The target is the STAS domain-containing protein, and every edit below is made to the binder, a small helical protein.

Target sequence: MASGVGVAVVTSQPRSHLWLIEVAGAMGRKIPKSVRHATREALHHHTGPIAFALPEVTACRTTLAEHLLAVHKQRPVVLIAPSPAVLEAIAATDQGIAHLPTFSDLPAALAS

Starting binder, the first parent sequence: MSDAEERRRLPRLLREAWRRMREAARRGDVEALERVIERLREAAPRFSERRARAINLMIRNVEAALRRVRERARRRRRRRR

Computed backbone of the complex, before any changes:
């Protein structure tokens, strides 16, 4: 139950020209409902880039990388401070997610 | 290096680099941040292309932390007389 019990704390809101989704906590193979809901909200309400801030993701699977790529097909996606767990998930996939623009913090992403 | 060895080594490398980066940035330690970057650069060629790309993303994180530390130090010197 570790994936469901450590449910990510998700914030989702516009920030300047970006829609910012912040995710914290642990997830397993299934993308938590909170993350999926925040993503649908962003896609529905925002036509510009979506930023995922992931420094506090403590555990995840390759399905997170797949989720980010699926969003990227619809809006430009940028990553902010992907944690080691996220980077591990990226490395476990043989996909182009490692080429997404990546920034160390929100101010850097906003200035891009 | 074999794929199995890379799978075992990459998580250790990334977690240690992250820990060192956060600690060094907190205390403003430029030299420690530079050492983390150098260690990551040395490691990357030993990994497959996709894993080396993950290491390069970590390098970018550490480089950004280094820039922030250097900028804070410059601003502090200018505010002091």
């Amino acid at each position: 139950m570790a994936s469901g019990v450590g449910v990510a704390v998700v914030t989702s809101q516009p920030r300047s020209h970006l829609w910012l989704i912040e995710v914290a906590g642990a997830m397993g193979r299934k993308i938590p409902k909170s993350v999926r809901h925040a993503t649908r909200e962003a896609l529905h309400h925002h036509t510009g880039p979506i930023a995922f801030a992931l420094p506090e993701v403590t555990a995840c699977r390759t399905t997170l990388a797949e989720h980010l790529l699926a969003v990227h097909k619809q809006r430009p996606v940028v990553l902010i401070a992907p944690s080691p767990a996220v980077l591990e998930a990226i490395a476990a996939t043989d996909q182009g997610i490692a080429h997404l623009p990546t920034f160390s913090d929100l101010p850097a992403a906003l200035a891009s | 290096m074999s794929d199995a060895e890379e799978r075992r080594r990459l998580p250790r490398l990334l977690r240690e680099a992250w820990r060192r980066m956060r600690e060094a940035a907190r205390r403003g330690d430029v030299e420690a941040l530079e050492r983390v970057i150098e260690r990551l650069r040395e490691a990357a060629p030993r990994f497959s292309e996709r894993r080396a790309r993950a290491i390069n993303l970590m390098i970018r994180n550490v480089e950004a932390a280094l820039r922030r530390v250097r900028e804070r130090a410059r601003r502090r010197r200018r505010r002091r007389r």

The structures and binding effects described here all come from computer predictions, and none of them is an experimental finding.

## Variant 1: L57M

Assuming the L57M variant, a replacement in the binder's helix 3, were built, would it beat the parent sequence at binding the target?

Prediction: Most likely, yes, and by a large margin. L57M is carried forward into the new parent sequence. Leu57 packs against the target's Leu87, Ala98 and Thr102; Met57 keeps Leu87 and Thr102 but gives up Ala98. Around it, the binder's Met58 now packs on Pro84, Asn61 hydrogen-bonds to the backbone of Pro82, and Ala64 packs on Ser104, while Arg15 loses its packing on Pro84 and Trp18 its packing on Pro82. A likely reason is that methionine's longer, more flexible nonpolar chain suits this mostly oily surface and lets its neighbors settle closer.

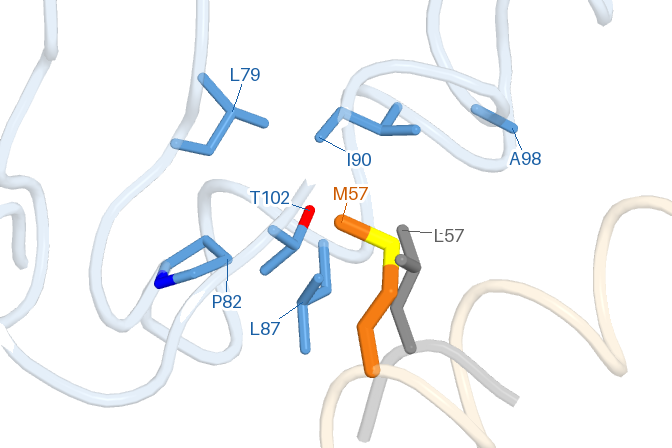
Close-up of L57M, with the old side chain in gray, the new one in orange and the target's Leu79, Pro82, Leu87, Ile90, Ala98 and Thr102 in blue. Throughout, dashed lines are the polar contacts of just the one model drawn; the text counts only contacts that most of the models share.

## Variant 2: A54E/N61D

Label the A54E/N61D variant, two replacements in helix 3, as gain, loss, or neutral with respect to binding.

Prediction: Loss, and a large one. The parent sequence is unchanged. In the parent, Ala54 lies lightly against the target's Leu87 and Ala91, and the side chain of Asn61 hydrogen-bonds to the backbone of Pro82. The model finds no placement of the variant it can trust, so its new contacts cannot be read. Both replacements add negative charge, and Glu54 would bring it to a nonpolar patch, which plausibly hurts. The two were made together, so the loss cannot be assigned to either.

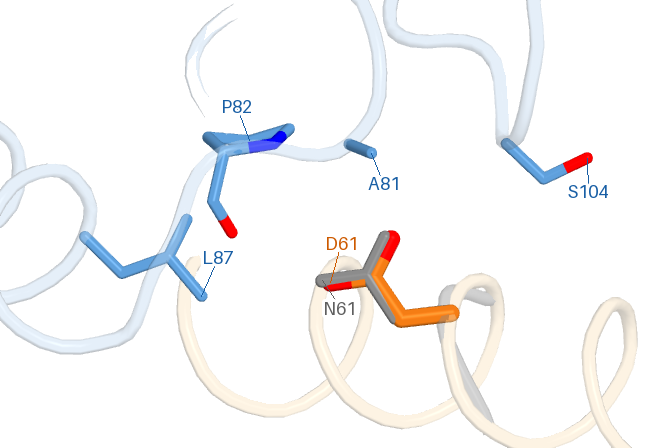
Close-up of N61D, the variant laid onto the earlier design's pose, with the target's Ala81, Pro82, Leu87 and Ser104.

## Variant 3: R15Y/R60Q

Does R15Y/R60Q, one replacement in helix 1 and one in helix 3, bring about stronger binding than that of the parent sequence?

Prediction: No, binding weakens. The parent sequence stays as it was. Arg15 forms a salt bridge with the target's Glu88; Tyr15 only grazes Pro84. Residue 60 touches Thr102 and Ser104 lightly both before and after. Elsewhere, the binder's Arg68 loses its salt bridge with Asp105. The probable cause is lost charge pairing, since tyrosine carries no positive charge to offer Glu88, though the paired design leaves some doubt about the share of R60Q.

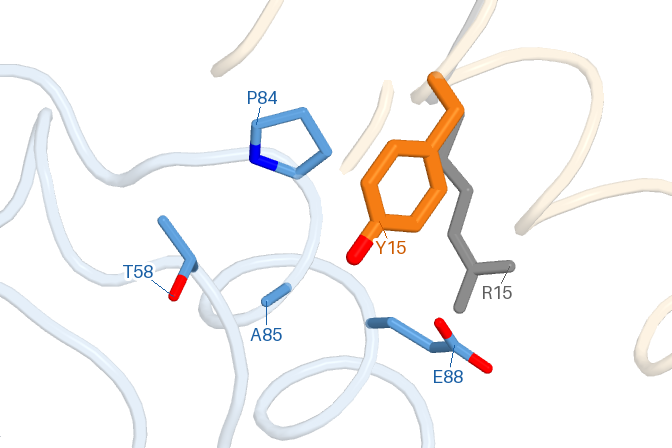
Close-up of R15Y, with the target's Thr58, Pro84, Ala85 and Glu88.

## Variant 4: R15Y/E49T

Assuming the R15Y/E49T variant were built, with its second replacement in helix 3, would it beat the parent sequence at binding the target?

Prediction: Probably not; it would fall far short. The parent sequence is kept. Once more Arg15's salt bridge with the target's Glu88 gives way to a tyrosine that just brushes Pro84. Residue 49 has no lasting contact with the target as either glutamate or threonine. The lost charge pair probably contributes, but the contacts do not explain why the drop is so large, and E49T may matter in some way they do not show.

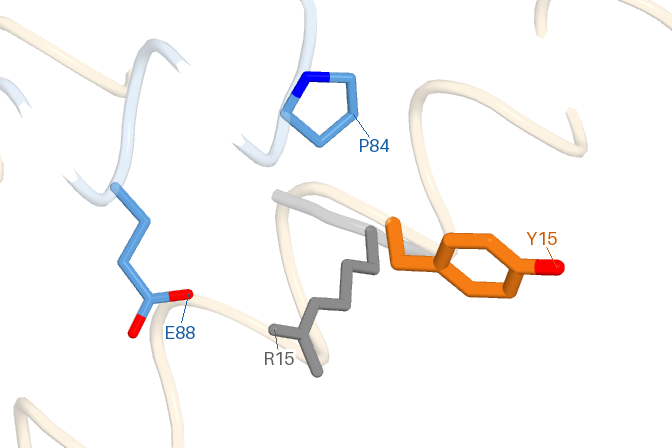
Close-up of R15Y, with the target's Pro84 and Glu88.

## Variant 5: L10A/R53F

Label the L10A/R53F variant, with replacements in helix 1 and helix 3, as gain, loss, or neutral with respect to binding.

Prediction: Loss, again a large one. The parent sequence does not change. Leu10 makes only slight contact with the target's Ala91, and Ala10 makes none that lasts. Arg53 packs on Ala98 and His99 and hydrogen-bonds to His99; Phe53 keeps none of this. Phenylalanine's side chain cannot hydrogen-bond as arginine's does, which may be part of the reason. More contact disappears at residue 53, but the variant does not separate the two effects.

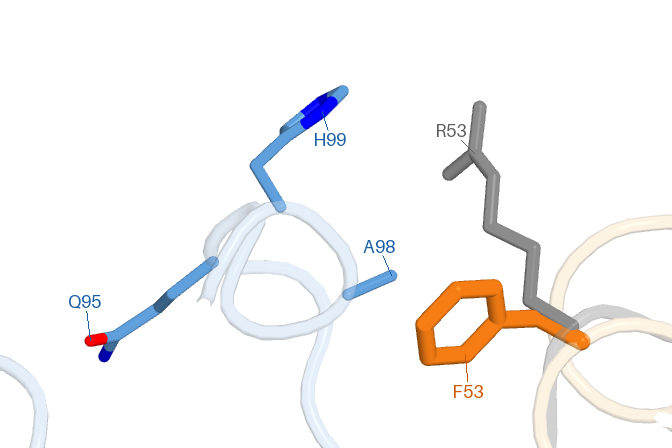
Close-up of R53F, with the target's Gln95, Ala98 and His99.

## Variant 6: R68Y

Does R68Y, a replacement toward the end of helix 3, bring about stronger binding than that of the parent sequence?

Prediction: No, binding weakens. The parent sequence remains in place. Arg68 holds a salt bridge with the target's Asp105, whereas Tyr68 merely touches that residue. The binder's Arg53 also stops packing on His99. The simplest inference is that neutral tyrosine cannot replace a positive charge facing an aspartate.

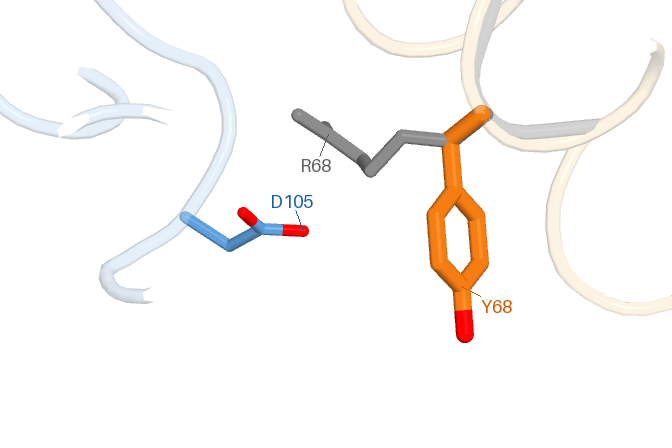
Close-up of R68Y, the old binder laid onto the new pose, with the target's Asp105.

## Variant 7: L10F

Assuming the L10F variant, a replacement in helix 1, were built, would it beat the parent sequence at binding the target?

Prediction: Most likely, yes. L10F joins L57M in the new parent sequence. Leu10 makes only slight contact with the target's Ala91, while Phe10 packs firmly on both Ala91 and Glu88. The larger aromatic side chain probably covers more of the target's surface here than leucine can.

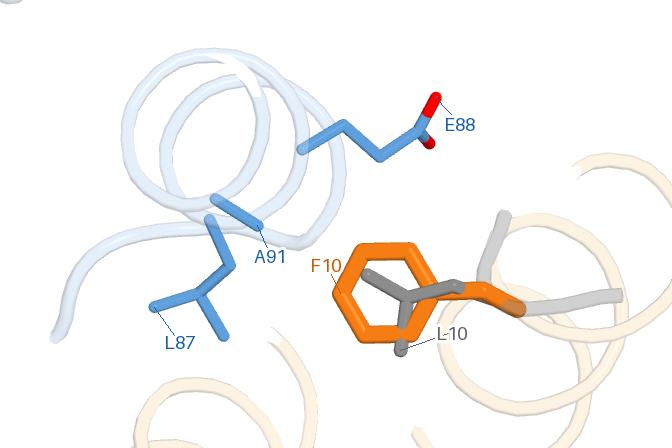
Close-up of L10F, with the target's Leu87, Glu88 and Ala91.

## Variant 8: M58I

Label the M58I variant, a replacement in helix 3, as gain, loss, or neutral with respect to binding.

Prediction: Loss, and a large one. The parent sequence is retained. Met58 packs on the target's Pro84 and Leu87; Ile58 holds only Leu87. The whole binder also shifts. Pro11 moves from Glu88 to Pro84, and Trp18 gains Thr102 and Phe103, but Phe10 loses Ala91 and Arg15 loses its salt bridge with Glu88. Both side chains are nonpolar, so shape is the likelier issue: isoleucine is shorter and branched, and may not fill the space that methionine does.

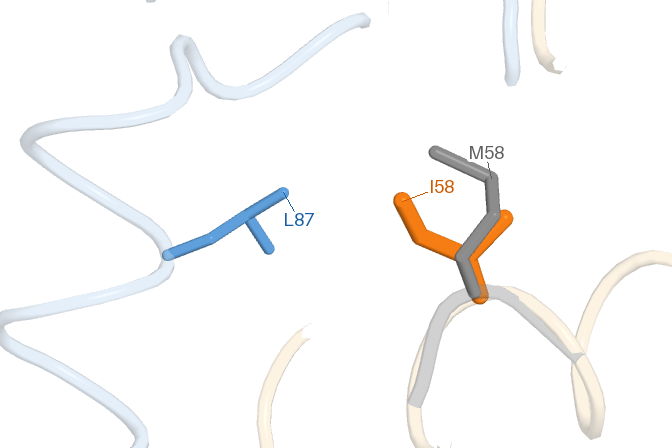
Close-up of M58I, the old binder laid onto the new pose, with the target's Leu87.

## Variant 9: A64S/R67E

Does A64S/R67E, two replacements in helix 3, bring about stronger binding than that of the parent sequence?

Prediction: Yes, stronger binding results. Both replacements enter the new parent sequence, alongside L57M and L10F. Ala64 packs on the target's Ser104; Ser64 packs on Phe103 and Ser104 and also hydrogen-bonds to Ser104, to both its side chain and its backbone. Arg67 gives up a hydrogen bond to Ser104, and Glu67 has no lasting contact. Elsewhere, Ala54 now packs on Ala91, Met57 on Leu79, and Arg60 hydrogen-bonds to the backbone of Leu100, while Asn61 loses its bond to the backbone of Pro82. Serine's hydroxyl, which alanine lacks, plausibly helps, but the two replacements are not tested apart.

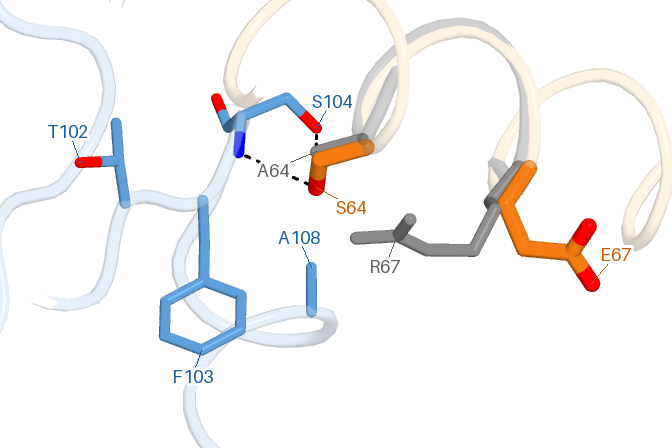
Close-up of A64S/R67E, the old binder laid onto the new pose, with the target's Thr102, Phe103, Ser104 and Ala108.

## Variant 10: M57H

Assuming the M57H variant were built, would it beat the parent sequence at binding the target?

Prediction: Probably not; it would fall far short. The parent sequence holds. Met57 packs on the target's Leu79, Leu87, Ile90, Ala98 and Thr102, and His57 keeps only Leu87 and Thr102. Arg60 also loses its hydrogen bond to the backbone of Leu100. Histidine is polar, which probably suits this largely nonpolar surface poorly.

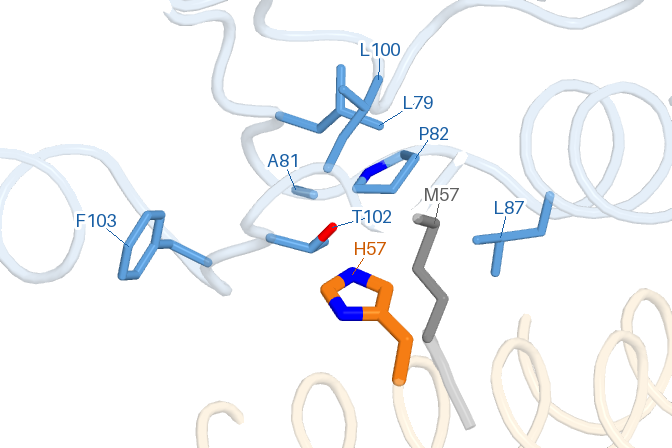
Close-up of M57H, with the target's Leu79, Ala81, Pro82, Leu87, Leu100, Thr102 and Phe103.

## Variant 11: P11V

Label the P11V variant, a replacement in helix 1, as gain, loss, or neutral with respect to binding.

Prediction: Neutral. The parent sequence keeps its proline. Pro11 packs on the target's Glu88, and so does Val11. Both are modest, nonpolar side chains, which probably explains why the exchange changes so little.

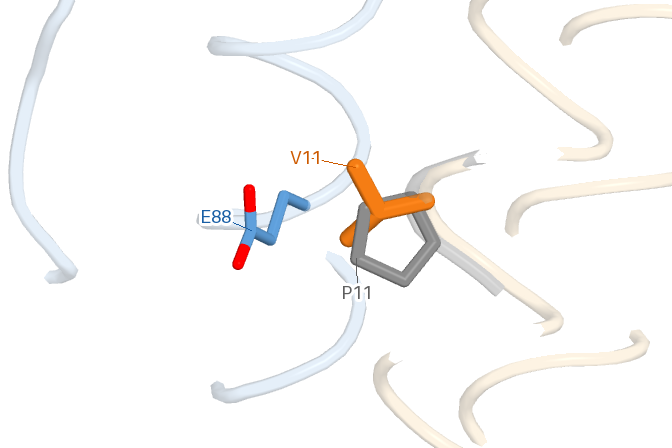
Close-up of P11V, with the target's Glu88.

## Variant 12: M57Q

Does M57Q bring about stronger binding than that of the parent sequence?

Prediction: No, binding weakens. The parent sequence keeps Met57. Gln57 still packs on the target's Leu87, Ala98 and Thr102, and it adds a hydrogen bond to Thr102, but it loses Leu79 and Ile90. Glutamine is about as long as methionine, so its polarity is the likelier drawback: the new hydrogen bond does not seem to repay the lost nonpolar contact.

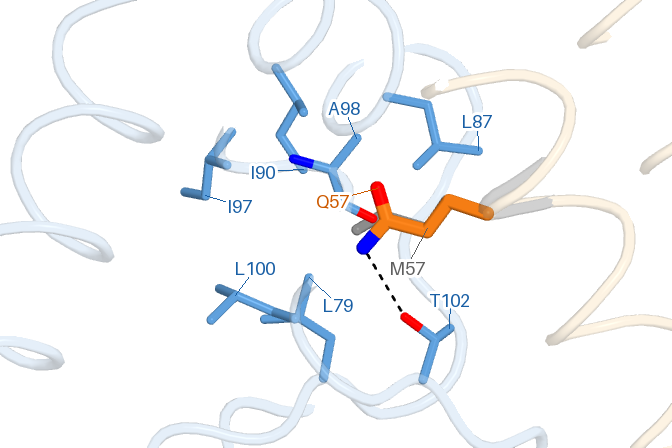
Close-up of M57Q, with the target's Leu79, Leu87, Ile90, Ile97, Ala98, Leu100 and Thr102.

## Variant 13: R50V

Assuming the R50V variant, a replacement near the start of helix 3, were built, would it beat the parent sequence at binding the target?

Prediction: Probably not; it would fall short. The parent sequence is unaltered. Arg50 packs on the target's Asp94, and its side chain hydrogen-bonds to the backbone of Ala92. Val50 still packs on Asp94 but loses the hydrogen bond. Valine's side chain has no polar group to form one and no charge to set near an aspartate, which likely accounts for the loss.

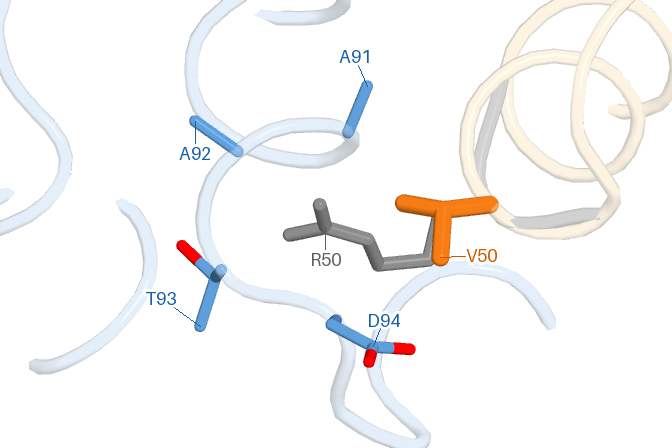
Close-up of R50V, with the target's Ala91, Ala92, Thr93 and Asp94.

## Variant 14: R60D

Label the R60D variant, a replacement in helix 3, as gain, loss, or neutral with respect to binding.

Prediction: Neutral. The parent sequence keeps Arg60. Its side chain hydrogen-bonds to the backbone of the target's Ala98 and Leu100; Asp60 hydrogen-bonds to His99 instead. Arg53 gains a hydrogen bond to the backbone of Ile97, and Met57 trades Ala98 for His99 and Leu100. Against that, Ala54 loses Ala91 and Arg68 loses Ala108. The gains and losses may roughly cancel.

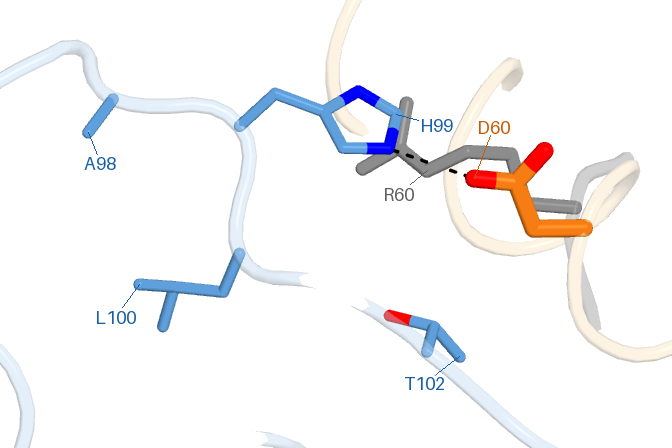
Close-up of R60D, with the target's Ala98, His99, Leu100 and Thr102.

## Variant 15: W18F/M58I

Does W18F/M58I, one replacement in helix 1 and one in helix 3, bring about stronger binding than that of the parent sequence?

Prediction: No, binding weakens greatly. The parent sequence stands. Trp18 packs on the target's Pro55, Ala81, Pro82, Ser83 and Pro84, and Met58 packs on Leu87. The variant has no placement reliable enough to show what replaces those contacts. M58I alone is also predicted to cost a great deal, so this result does not show how much W18F adds, although phenylalanine is smaller and would probably cover less.

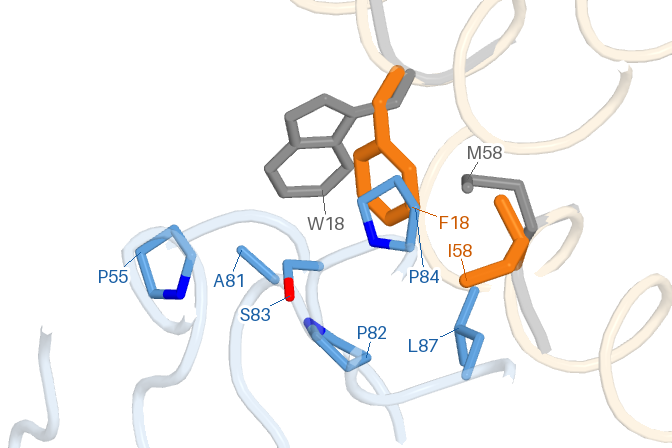
Close-up of W18F/M58I, the variant laid onto the earlier design's pose, with the target's Pro55, Ala81, Pro82, Ser83, Pro84 and Leu87.

## Variant 16: L14F

Assuming the L14F variant, a replacement in helix 1, were built, would it beat the parent sequence at binding the target?

Prediction: Probably not; it would fall far short. The parent sequence keeps Leu14, which packs on the target's Pro84 and Leu87. With Phe14 the model settles on no dependable placement, so no new contacts can be described. Phenylalanine is nonpolar too, so its greater bulk is the likelier problem.

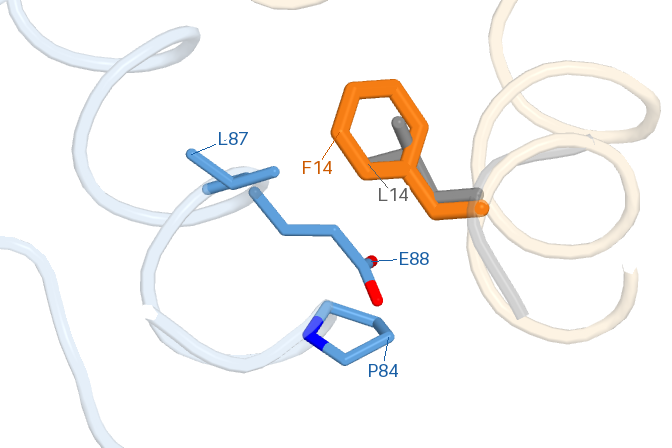
Close-up of L14F, the variant laid onto the earlier design's pose, with the target's Pro84, Leu87 and Glu88.

## The best design

The best predicted binder is the parent sequence that emerges from variant 9, carrying L10F, L57M, A64S and R67E. It is predicted to bind far better than the starting design.

Final binder sequence: MSDAEERRRFPRLLREAWRRMREAARRGDVEALERVIERLREAAPRFSERRARAINMMIRNVESALERVRERARRRRRRRR

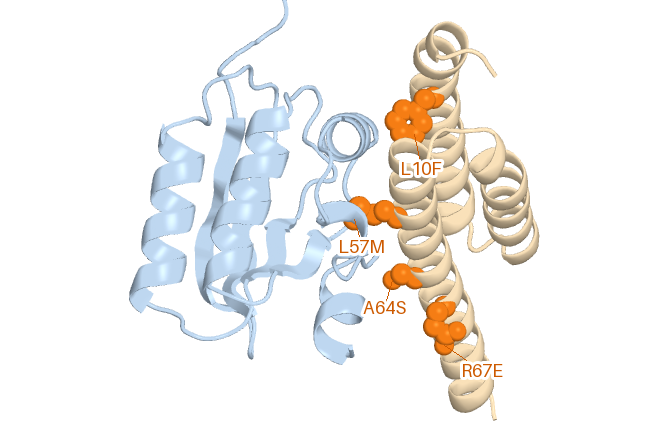
The whole final complex, with the target in pale blue, the binder in pale orange and the side chains that differ from the start as orange spheres.

## What this target wants from a binder

The predictions favor a nonpolar core flanked by well-placed charges. At the center, position 57 favors methionine: leucine, glutamine and histidine all come out weaker. Position 58 also favors methionine over isoleucine, and position 14 favors leucine over phenylalanine. Added bulk is not always unwelcome, since position 10 does better with phenylalanine than with leucine. Trp18 covers a broad stretch of the target from Pro55 to Pro84 and looks worth keeping, though it is never tested alone.

Around that core, arginine is favored at position 50, by the backbone of Ala92 and Asp94, and at position 68, facing Asp105. Arginine at position 15, facing Glu88, also looks valuable, but both tyrosine variants there carry a second replacement. Near Ser104, serine at 64 with glutamate at 67 is favored as a pair. Positions 11 and 60 appear more tolerant, accepting valine and aspartate respectively with little predicted change.

What the predictions advise against is polar side chains at position 57, isoleucine at 58, phenylalanine at 14, and the loss of arginine at 50 or 68. More tentatively, they caution against A54E with N61D and L10A with R53F, pairs whose separate effects remain unknown.